Side-chain swaps in an antibody Fv against an ASCH domain-containing protein

The binder covered a surface of helices and loops on an ASCH domain-containing protein from Eubacteriales, where hydrophobic side chains lay among acidic and basic ones. All structures and effects on binding came from computation, not measurement.

Target sequence: MTEIEMWNEYNKINMNAQNYEAWSFGGNTPEMPDFLADLVLRGIKTATASAYPCYLYENAPLPALGGYNIILNTKGEAVCITETLKVYKIPFDQVSEEHAYKEGEFERTLESWRKIHAEIFTKELKCIGKEFTENMIVVCEEFKVVYPIKES

Starting Fv: VH: EVQLLESGGGLVQPGGSLRLSCAASGFTFDDYAMSWVRQAPGKGLEWVSAIDDDGDDTYYADSVKGRFTISRDNSKNTLYLQMNSLRAEDTAVYYCVKIIGGWSILFFLGLGSWGRGTTVTVSS VL: QSVLTQPPSVSEAPGQRVTIACSGSSSNIGSRYVSWYQQLPGKAPTLLIYYDYRRPSGVSDRFSGSKSGTSASLAISGLQSEDEADYYCAALDISSDSIVFGGGTKVTVL

Folding the sequences together gives this model.
């Protein structure tokens, strides 16, 4: 299913939804972005965090509250649609245990989250000529799956 | 399709050295962490070493630390294992393995593609 | 000594279900994903299950993985003669930054 096909199906259910962003999770291998997309589809991953300096470098807008996202796998196929419920900026060293749990991957603990994301952000920031620091700003986003419709 | 082809095995005396190579194709080699896993005759699998995508971080089992050196040449899509001070206990088939999960062992999800292995025999 | 503990062997009649336990600790199975490998006689291992339950393309749905606490389990349903192999579990151990294996389980089809 393409992103346009999935959006058209969702618009039948929610005719007021007008715009979306389509993207895949970061990663240089198909296993990691597809793994994260699967966690989102299954409702295990309900949050993500991004390096704020990367937004500044690219002059990119922050995620919008109430925004719709089509999560793509590495083949460019649509996996699901999410709605952004919460967006906030916070220093890396102040990210909560609750956020780490909502990220859904690995141990789902704050300690694991910090170790893994320090590695990820170090690599990402190096690409834009910057260094990771414990007090750098991260953009935390929380979301829910709105398509496909869950049975309940 | 992913292909991993090990070479450099052979017969060597205790205290000797060998260098294993693994030629990789069918994937973007410099995007993945890589590993060596060995299996002694009639025994189970034993992890030996891993290396991150750019070669900056390396990891070793205690049994080989200080004797073995993992390295990679991303311009040649080749993984290496330099084995020094070899012992009889190092006798095994050595497998080159692609790590699933990304560029670092920290993202380990599994050992994806395995080579056919190369045999190292340490015997007097 | 393997870091993860597996039974040395299990056996069952064709068509039946077998399970293989893999026991670890909070620093490996309790913290990180389990993967399973099948090794047919005389062959290199192949990936059977990764991140606890996911089958790679081409792996039969007769194989399933699960995890609870510091223990993982591989199940083989509808056991067939071609399932006779050694099966290994593995995980990352976060205390040592090492990949650790179980000792392997030989599955025999009676």
């Amino acid at each position: 299913m393409t992103e346009i096909e999935m959006w058209n199906e969702y618009n039948k259910i929610n005719m007021n939804a007008q715009n979306y962003e389509a993207w895949s999770f970061g990663g240089n291998t198909p296993e990691m972005p597809d793994f994260l997309a699967d966690l989102v589809l299954r409702g295990i991953k309900t949050a993500t965090a991004s390096a704020y300096p990367c937004y500044l470098y690219e002059n990119a807008p922050l995620p919008a509250l109430g925004g719709y996202n089509i999560i793509l796998n590495t083949k460019g196929e649509a996996v699901c649609i999410t709605e952004t419920l919460k967006v906030y900026k916070i220093p890396f060293d102040q990210v909560s245990e609750e956020h780490a749990y909502k990220e859904g991957e690995f141990e789902r603990t704050l300690e694991s989250w910090r170790k893994i994301h320090a590695e990820i952000f170090t690599k990402e920031l190096k690409c834009i000529g910057k260094e990771f620091t414990e007090n750098m700003i991260v953009v935390c986003e929380e979301f829910k799956v709105v398509y496909p419709i869950k049975e309940s | 399709e992913v292909q991993l082809l090990e070479s450099g095995g052979g017969l060597v005396q205790p205290g000797g050295s060998l260098r294993l190579s693994c030629a990789a194709s069918g994937f973007t080699f410099d995007d993945y962490a890589m590993s060596w896993v060995r299996q002694a005759p009639g025994k189970g699998l034993e992890w030996v070493s891993a290396i991150d995508d750019d070669g900056d971080d390396t990891y070793y089992a205690d049994s080989v630390k200080g004797r073995f050196t993992i390295s990679r040449d991303n311009s040649k899509n080749t993984l290496y294992l330099q084995m020094n001070s070899l012992r009889a206990e190092d006798t095994a088939v050595y497998y080159c393995v692609k790590i699933i999960g990304g560029w670092s062992i920290l993202f380990f999800l599994g050992l994806g593609s395995w080579g056919r292995g190369t045999t190292v025999t340490v015997s007097s | 000594q393997s870091v993860l503990t597996q039974p040395p062997s299990v056996s069952e009649a064709p068509g039946q279900r077998v399970t293989i336990a893999c026991s670890g600790s909070s620093s490996n199975i309790g913290s990180r994903y389990v993967s399973w490998y099948q090794q047919l006689p005389g062959k290199a291992p192949t990936l059977l299950i990764y991140y606890d339950y996911r089958r790679p393309s081409g792996v039969s749905d007769r194989f399933s993985g699960s995890k609870s606490g510091t223990s993982a389990s591989l199940a083989i349903s509808g056991l067939q003669s071609e399932d006779e192999a050694d099966y290994y579990c593995a995980a990352l151990d976060i205390s040592s930054d090492s990949i650790v294996f179980g000792g392997g389980t030989k599955v025999t089809v009676l």

Binder residues carry H: (heavy chain) or L: (light chain), and target residues have no prefix. Numbering is sequential along each chain. Each design was compared with the parent sequence, the best found up to that point.

Design 1. Were the binder to take on H:Y32S + H:G101A + L:Y33I, the predicted result would be a loss of binding. H:Y32 had hydrogen-bonded to E31, while L:Y33 had rested against F35 and F106 and bonded to the F106 backbone. Their smaller replacements only grazed the target, and new salt bridges to K123 apparently did not compensate.

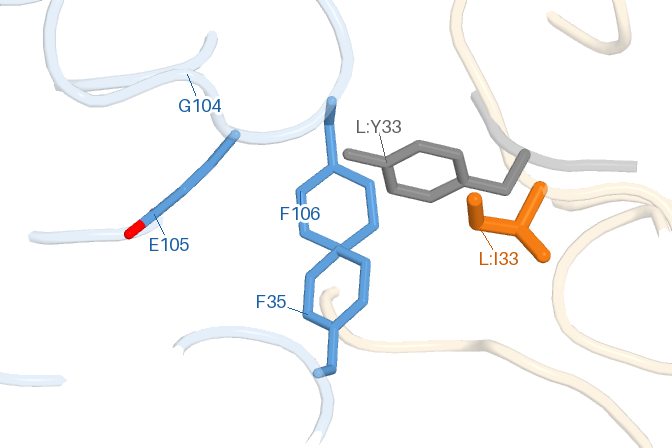
L:Y33I near F35 and F106, with the old side chain gray, the new one orange and target residues blue. Dashes in these pictures mark polar contacts in a single prediction; the text goes by what most predictions agree on, which may be fewer bonds.

Design 2. Adding H:L106T + L:Y53R was expected to make binding tighter. In CDR-H3, threonine exchanged leucine's packing against K115 for a hydrogen bond to E119. This pairing of hydroxyl and carboxylate may have outweighed the costs in CDR-L2, where arginine lost tyrosine's bonds to D38 and R42 and put a positive charge near R42. Both swaps were kept.

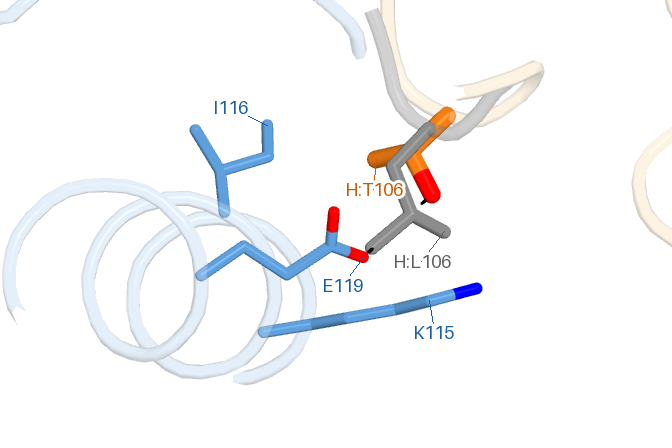
H:L106T beside K115, I116 and E119.

Design 3. When H:L109E + L:Y33W + L:Y51M was introduced, the modelled complex was much weaker. The binder could not be placed reliably. All three original residues had touched F35, so a new charge and altered shapes probably disrupted the enclosure of that ring.

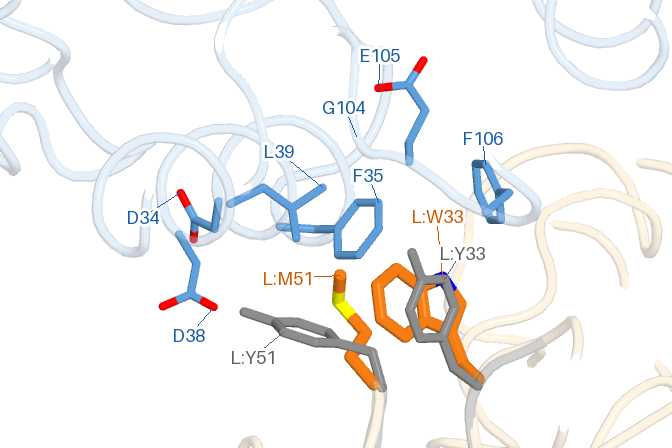
L:Y33W + L:Y51M overlaid on the parent pose near F35, D38 and F106.

Design 4. The H:Y32M + H:G101M variant fell far short of the parent sequence in predicted binding. It removed the tyrosine's hydrogen bond to E31 and added bulk where glycine had skimmed T29, E31 and M32. With no dependable structure, the cause remained unclear.

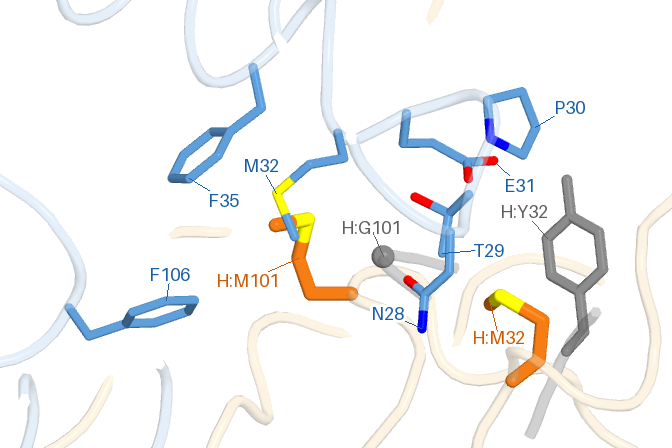
H:Y32M + H:G101M near T29, E31, M32 and F35.

Design 5. For H:G101Q + H:T106Y + L:Y33I, computed affinity was far lower, and the binding geometry was unresolved. Replacing the side chains that bonded to E119 and the F106 backbone plausibly loosened two anchors at once.

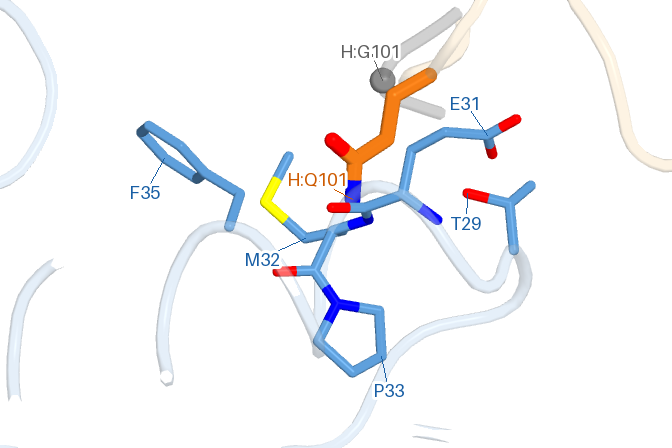
H:G101Q superimposed on the parent pose beside E31, M32 and F35.

Design 6. Taking on H:Y32N + H:G102P + L:Y33N resulted in a large predicted loss of binding. No trustworthy pose emerged. Asparagine offers less reach and surface than the tyrosines that had met T29, F35 and F106, and proline may have strained CDR-H3 near N28.

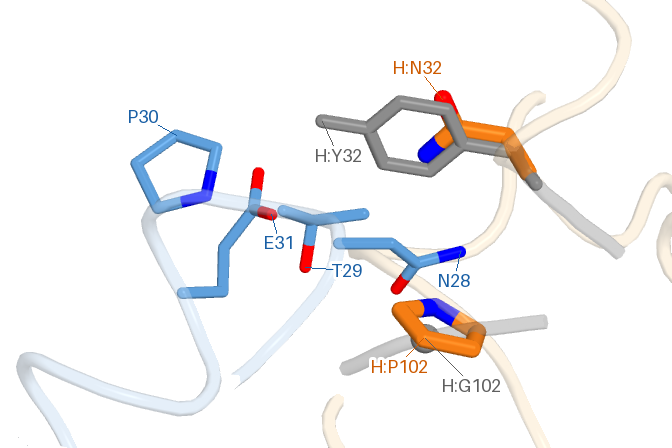
H:Y32N + H:G102P overlaid on the parent pose near N28, T29 and E31.

Design 7. Adding H:D31T + H:F107W + H:L109W was expected to weaken binding greatly. H:F107 had nestled among M32, F106, I116, E119 and I120, with H:L109 against F35. The tryptophans may have been too large for these sites, although their placement was uncertain.

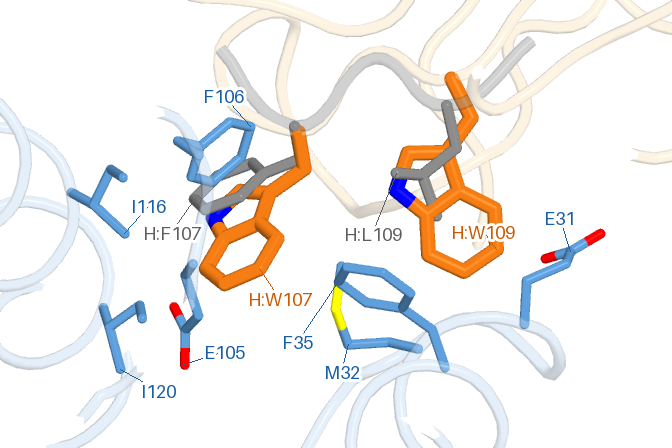
H:F107W + H:L109W among M32, F35, F106, I116 and I120.

Design 8. With H:D31T + H:D53G introduced, the modelled complex was weaker. H:T31 still lay against N28 but lacked the earlier backbone hydrogen bond, and glycine in CDR-H2 abolished the salt bridge to K123. Either loss could have contributed.

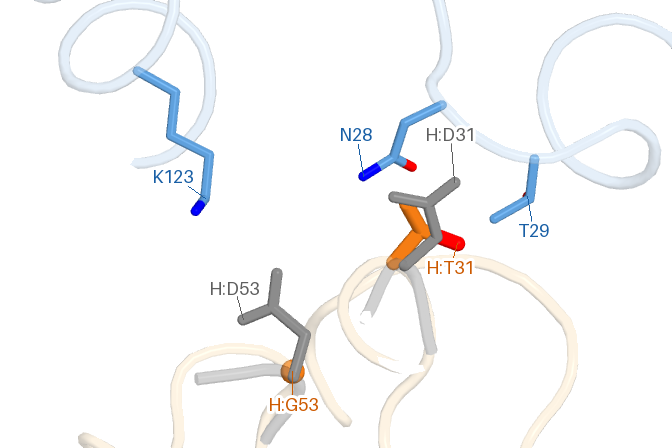
H:D31T + H:D53G with N28, T29 and K123.

Design 9. The H:Y32L + H:K98R + H:F108T variant greatly underperformed the parent sequence in predicted binding. Its pose was undetermined. Leucine could not reproduce the tyrosine's bond to E31; the other two positions had scarcely reached the target and may instead have supported the shape of CDR-H3.

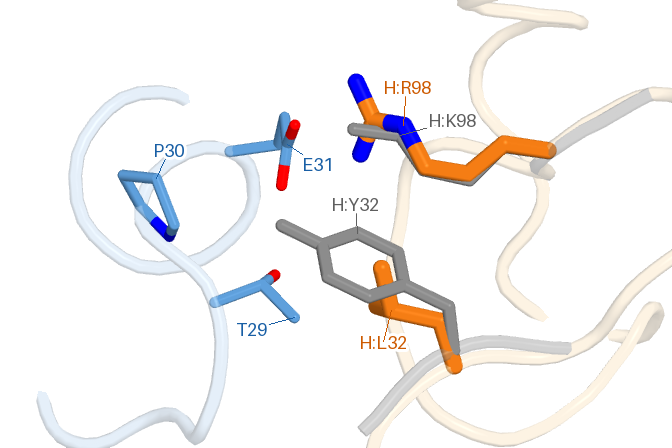
H:Y32L + H:K98R placed on the parent pose near T29, P30 and E31.

Design 10. For H:D52S + H:G101M + L:S31P, computed affinity was higher. Methionine settled against E31, M32 and F35, apparently filling space that glycine had left open. L:P31 gained packing against E107, while H:S52 made no lasting contact. Since H:G101M had also appeared in design 4, any benefit from it seemed to depend on the accompanying swaps. All three were carried forward.

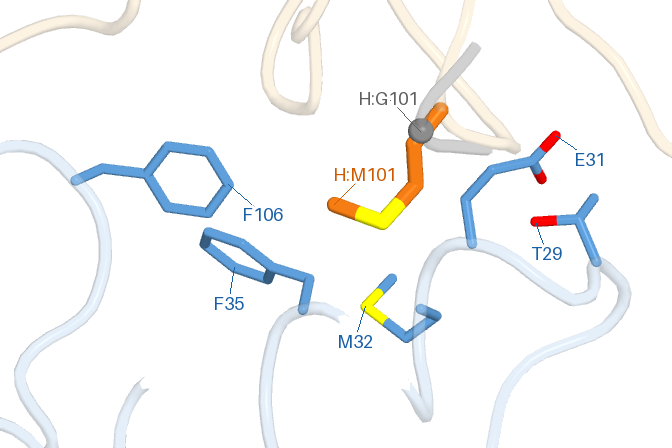
H:G101M beside E31, M32, F35 and F106.

Design 11. Taking on H:Y32M + H:D57E + H:I105L brought a predicted improvement in binding. The contacts did not explain it: H:M32 kept T29 but lost E31, H:E57 merely brushed K115, and H:L105 had no stable partner. All three joined the parent sequence, which now held both methionines that had fared poorly in design 4.

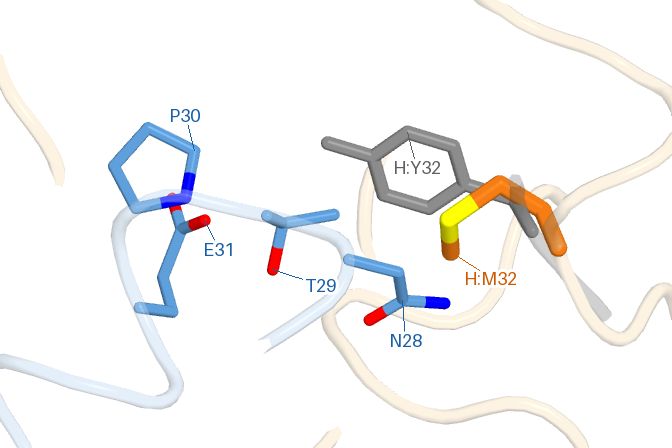
H:Y32M near N28, T29 and E31.

Design 12. Adding H:L109I + L:R32P + L:Y51R was expected to make binding much weaker. No reliable complex was obtained. Proline removed the charge that had paired with E107. L:Y51 had contacted F35, D38 and L39 and bonded to D38 and R42, and an arginine there may have been repelled by R42.

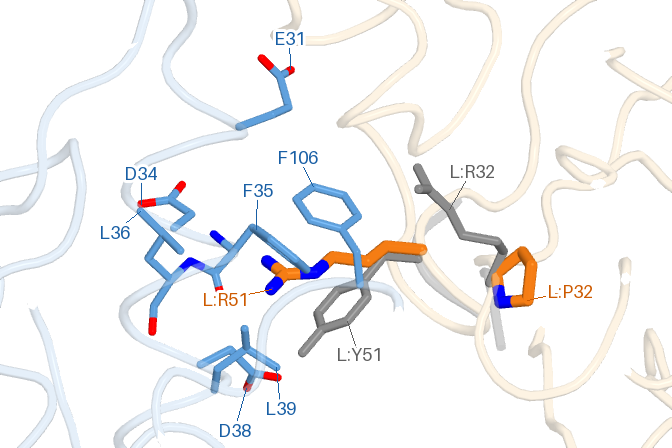
L:R32P + L:Y51R overlaid on the parent pose near F35, D38, L39 and F106.

Design 13. When H:G102E + H:T106V + L:Y33M was introduced, the modelled complex was far weaker. Glutamate made hydrogen bonds with N28 and T29, but valine lost the bond to E119 and methionine the bond to the F106 backbone. The binder shifted, and H:M101 lost its packing against E31 and M32, suggesting that local gains came at the expense of overall fit.

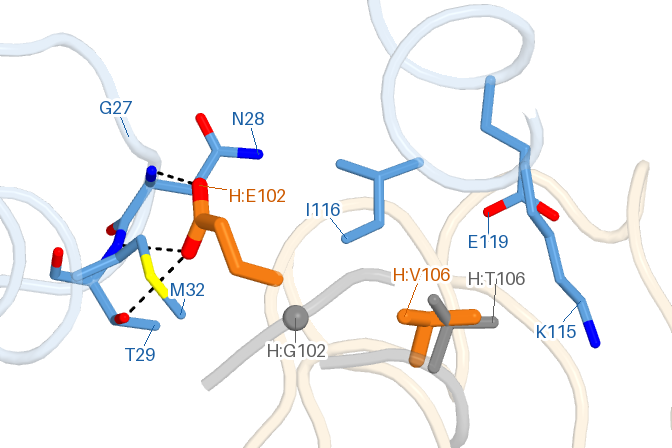
H:G102E + H:T106V with N28, T29, K115 and E119.

Design 14. The H:F108Y + L:Y50H variant trailed the parent sequence by a wide margin in predicted binding. Either ring at H:108 only grazed F106. In the light-chain framework, histidine lost most of tyrosine's contact with E31, and neighboring L:Y51 lost L39 and its bonds to D38 and R42. The damage may therefore have been partly indirect.

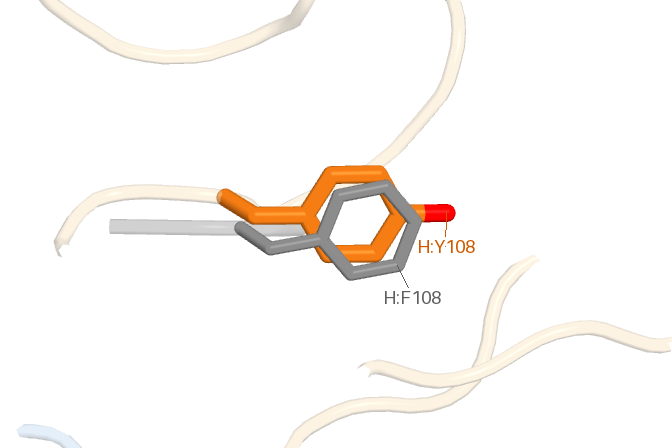
H:F108Y, with no target residue close enough to be drawn.

Design 15. For H:K98E + H:W103F + L:R54K, computed affinity was much lower, and the binder's position was uncertain. Tryptophan had spanned G27, N28, M32 and K123, and arginine had formed a salt bridge with D38. A smaller ring, a shorter cation or the charge reversal at H:98 could each have been responsible.

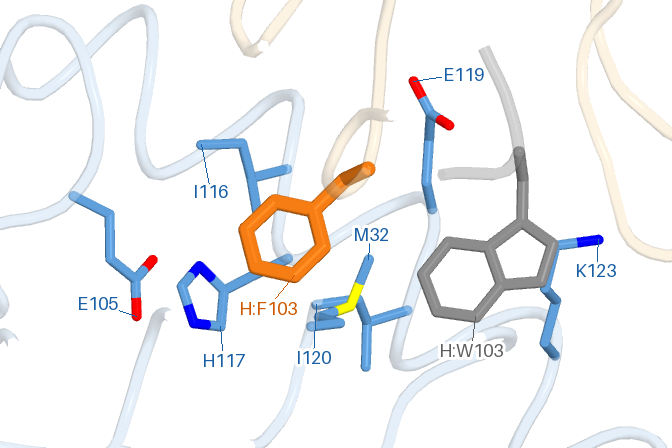
H:W103F superimposed on the parent pose near M32, I120 and K123.

Design 16. Taking on H:F107D + L:Y50V + L:R54L led to a large predicted loss of binding. The binder adopted a different pose, with H:D107 out of the hydrophobic site and just reaching R42, and L:L54 against E31 and F35 instead of D38. The cost of burying a carboxylate and the lost salt bridge probably disfavored the original arrangement.

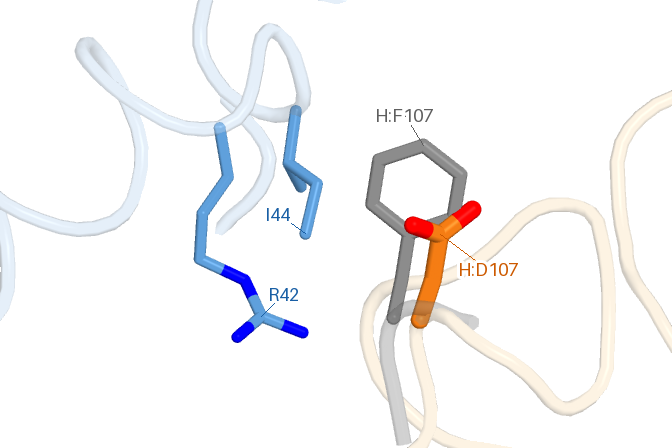
H:F107D near R42 and I44, with the parent binder laid onto the new pose.

Design 11 was the best overall, with far better predicted binding than the starting Fv. It carried H:Y32M + H:D52S + H:D57E + H:G101M + H:I105L + H:L106T + L:S31P + L:Y53R.

Final Fv: VH: EVQLLESGGGLVQPGGSLRLSCAASGFTFDDMAMSWVRQAPGKGLEWVSAISDDGDETYYADSVKGRFTISRDNSKNTLYLQMNSLRAEDTAVYYCVKIIMGWSLTFFLGLGSWGRGTTVTVSS VL: QSVLTQPPSVSEAPGQRVTIACSGSSSNIGPRYVSWYQQLPGKAPTLLIYYDRRRPSGVSDRFSGSKSGTSASLAISGLQSEDEADYYCAALDISSDSIVFGGGTKVTVL

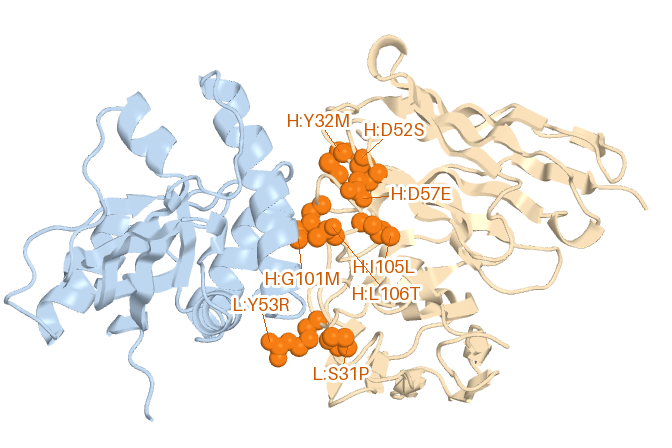
The final complex, with the target pale blue, the binder pale orange and side chains that differ from the start as orange spheres.

No swap was tested alone, so preferences at single positions remained inferences. The predictions favored a hydrophobic center supplied by CDR-H3: methionine at H:101 against M32 and F35, tryptophan at H:103 between N28 and K123, phenylalanine at H:107 against F106, I116 and I120, and leucine at H:109 on F35. Tyrosines at L:33 and L:51 combined packing around F35 with hydrogen bonding, and a third at L:50 covered E31.

Around that center, the predictions favored a small hydroxyl side chain at H:106 for E119, aspartate at H:53 for K123, and arginines at L:32 and L:54 for E107 and D38. They disfavored designs that put charge or extra bulk at H:107 or H:109, replaced H:G102 beside N28, or gave up any of those three light-chain tyrosines.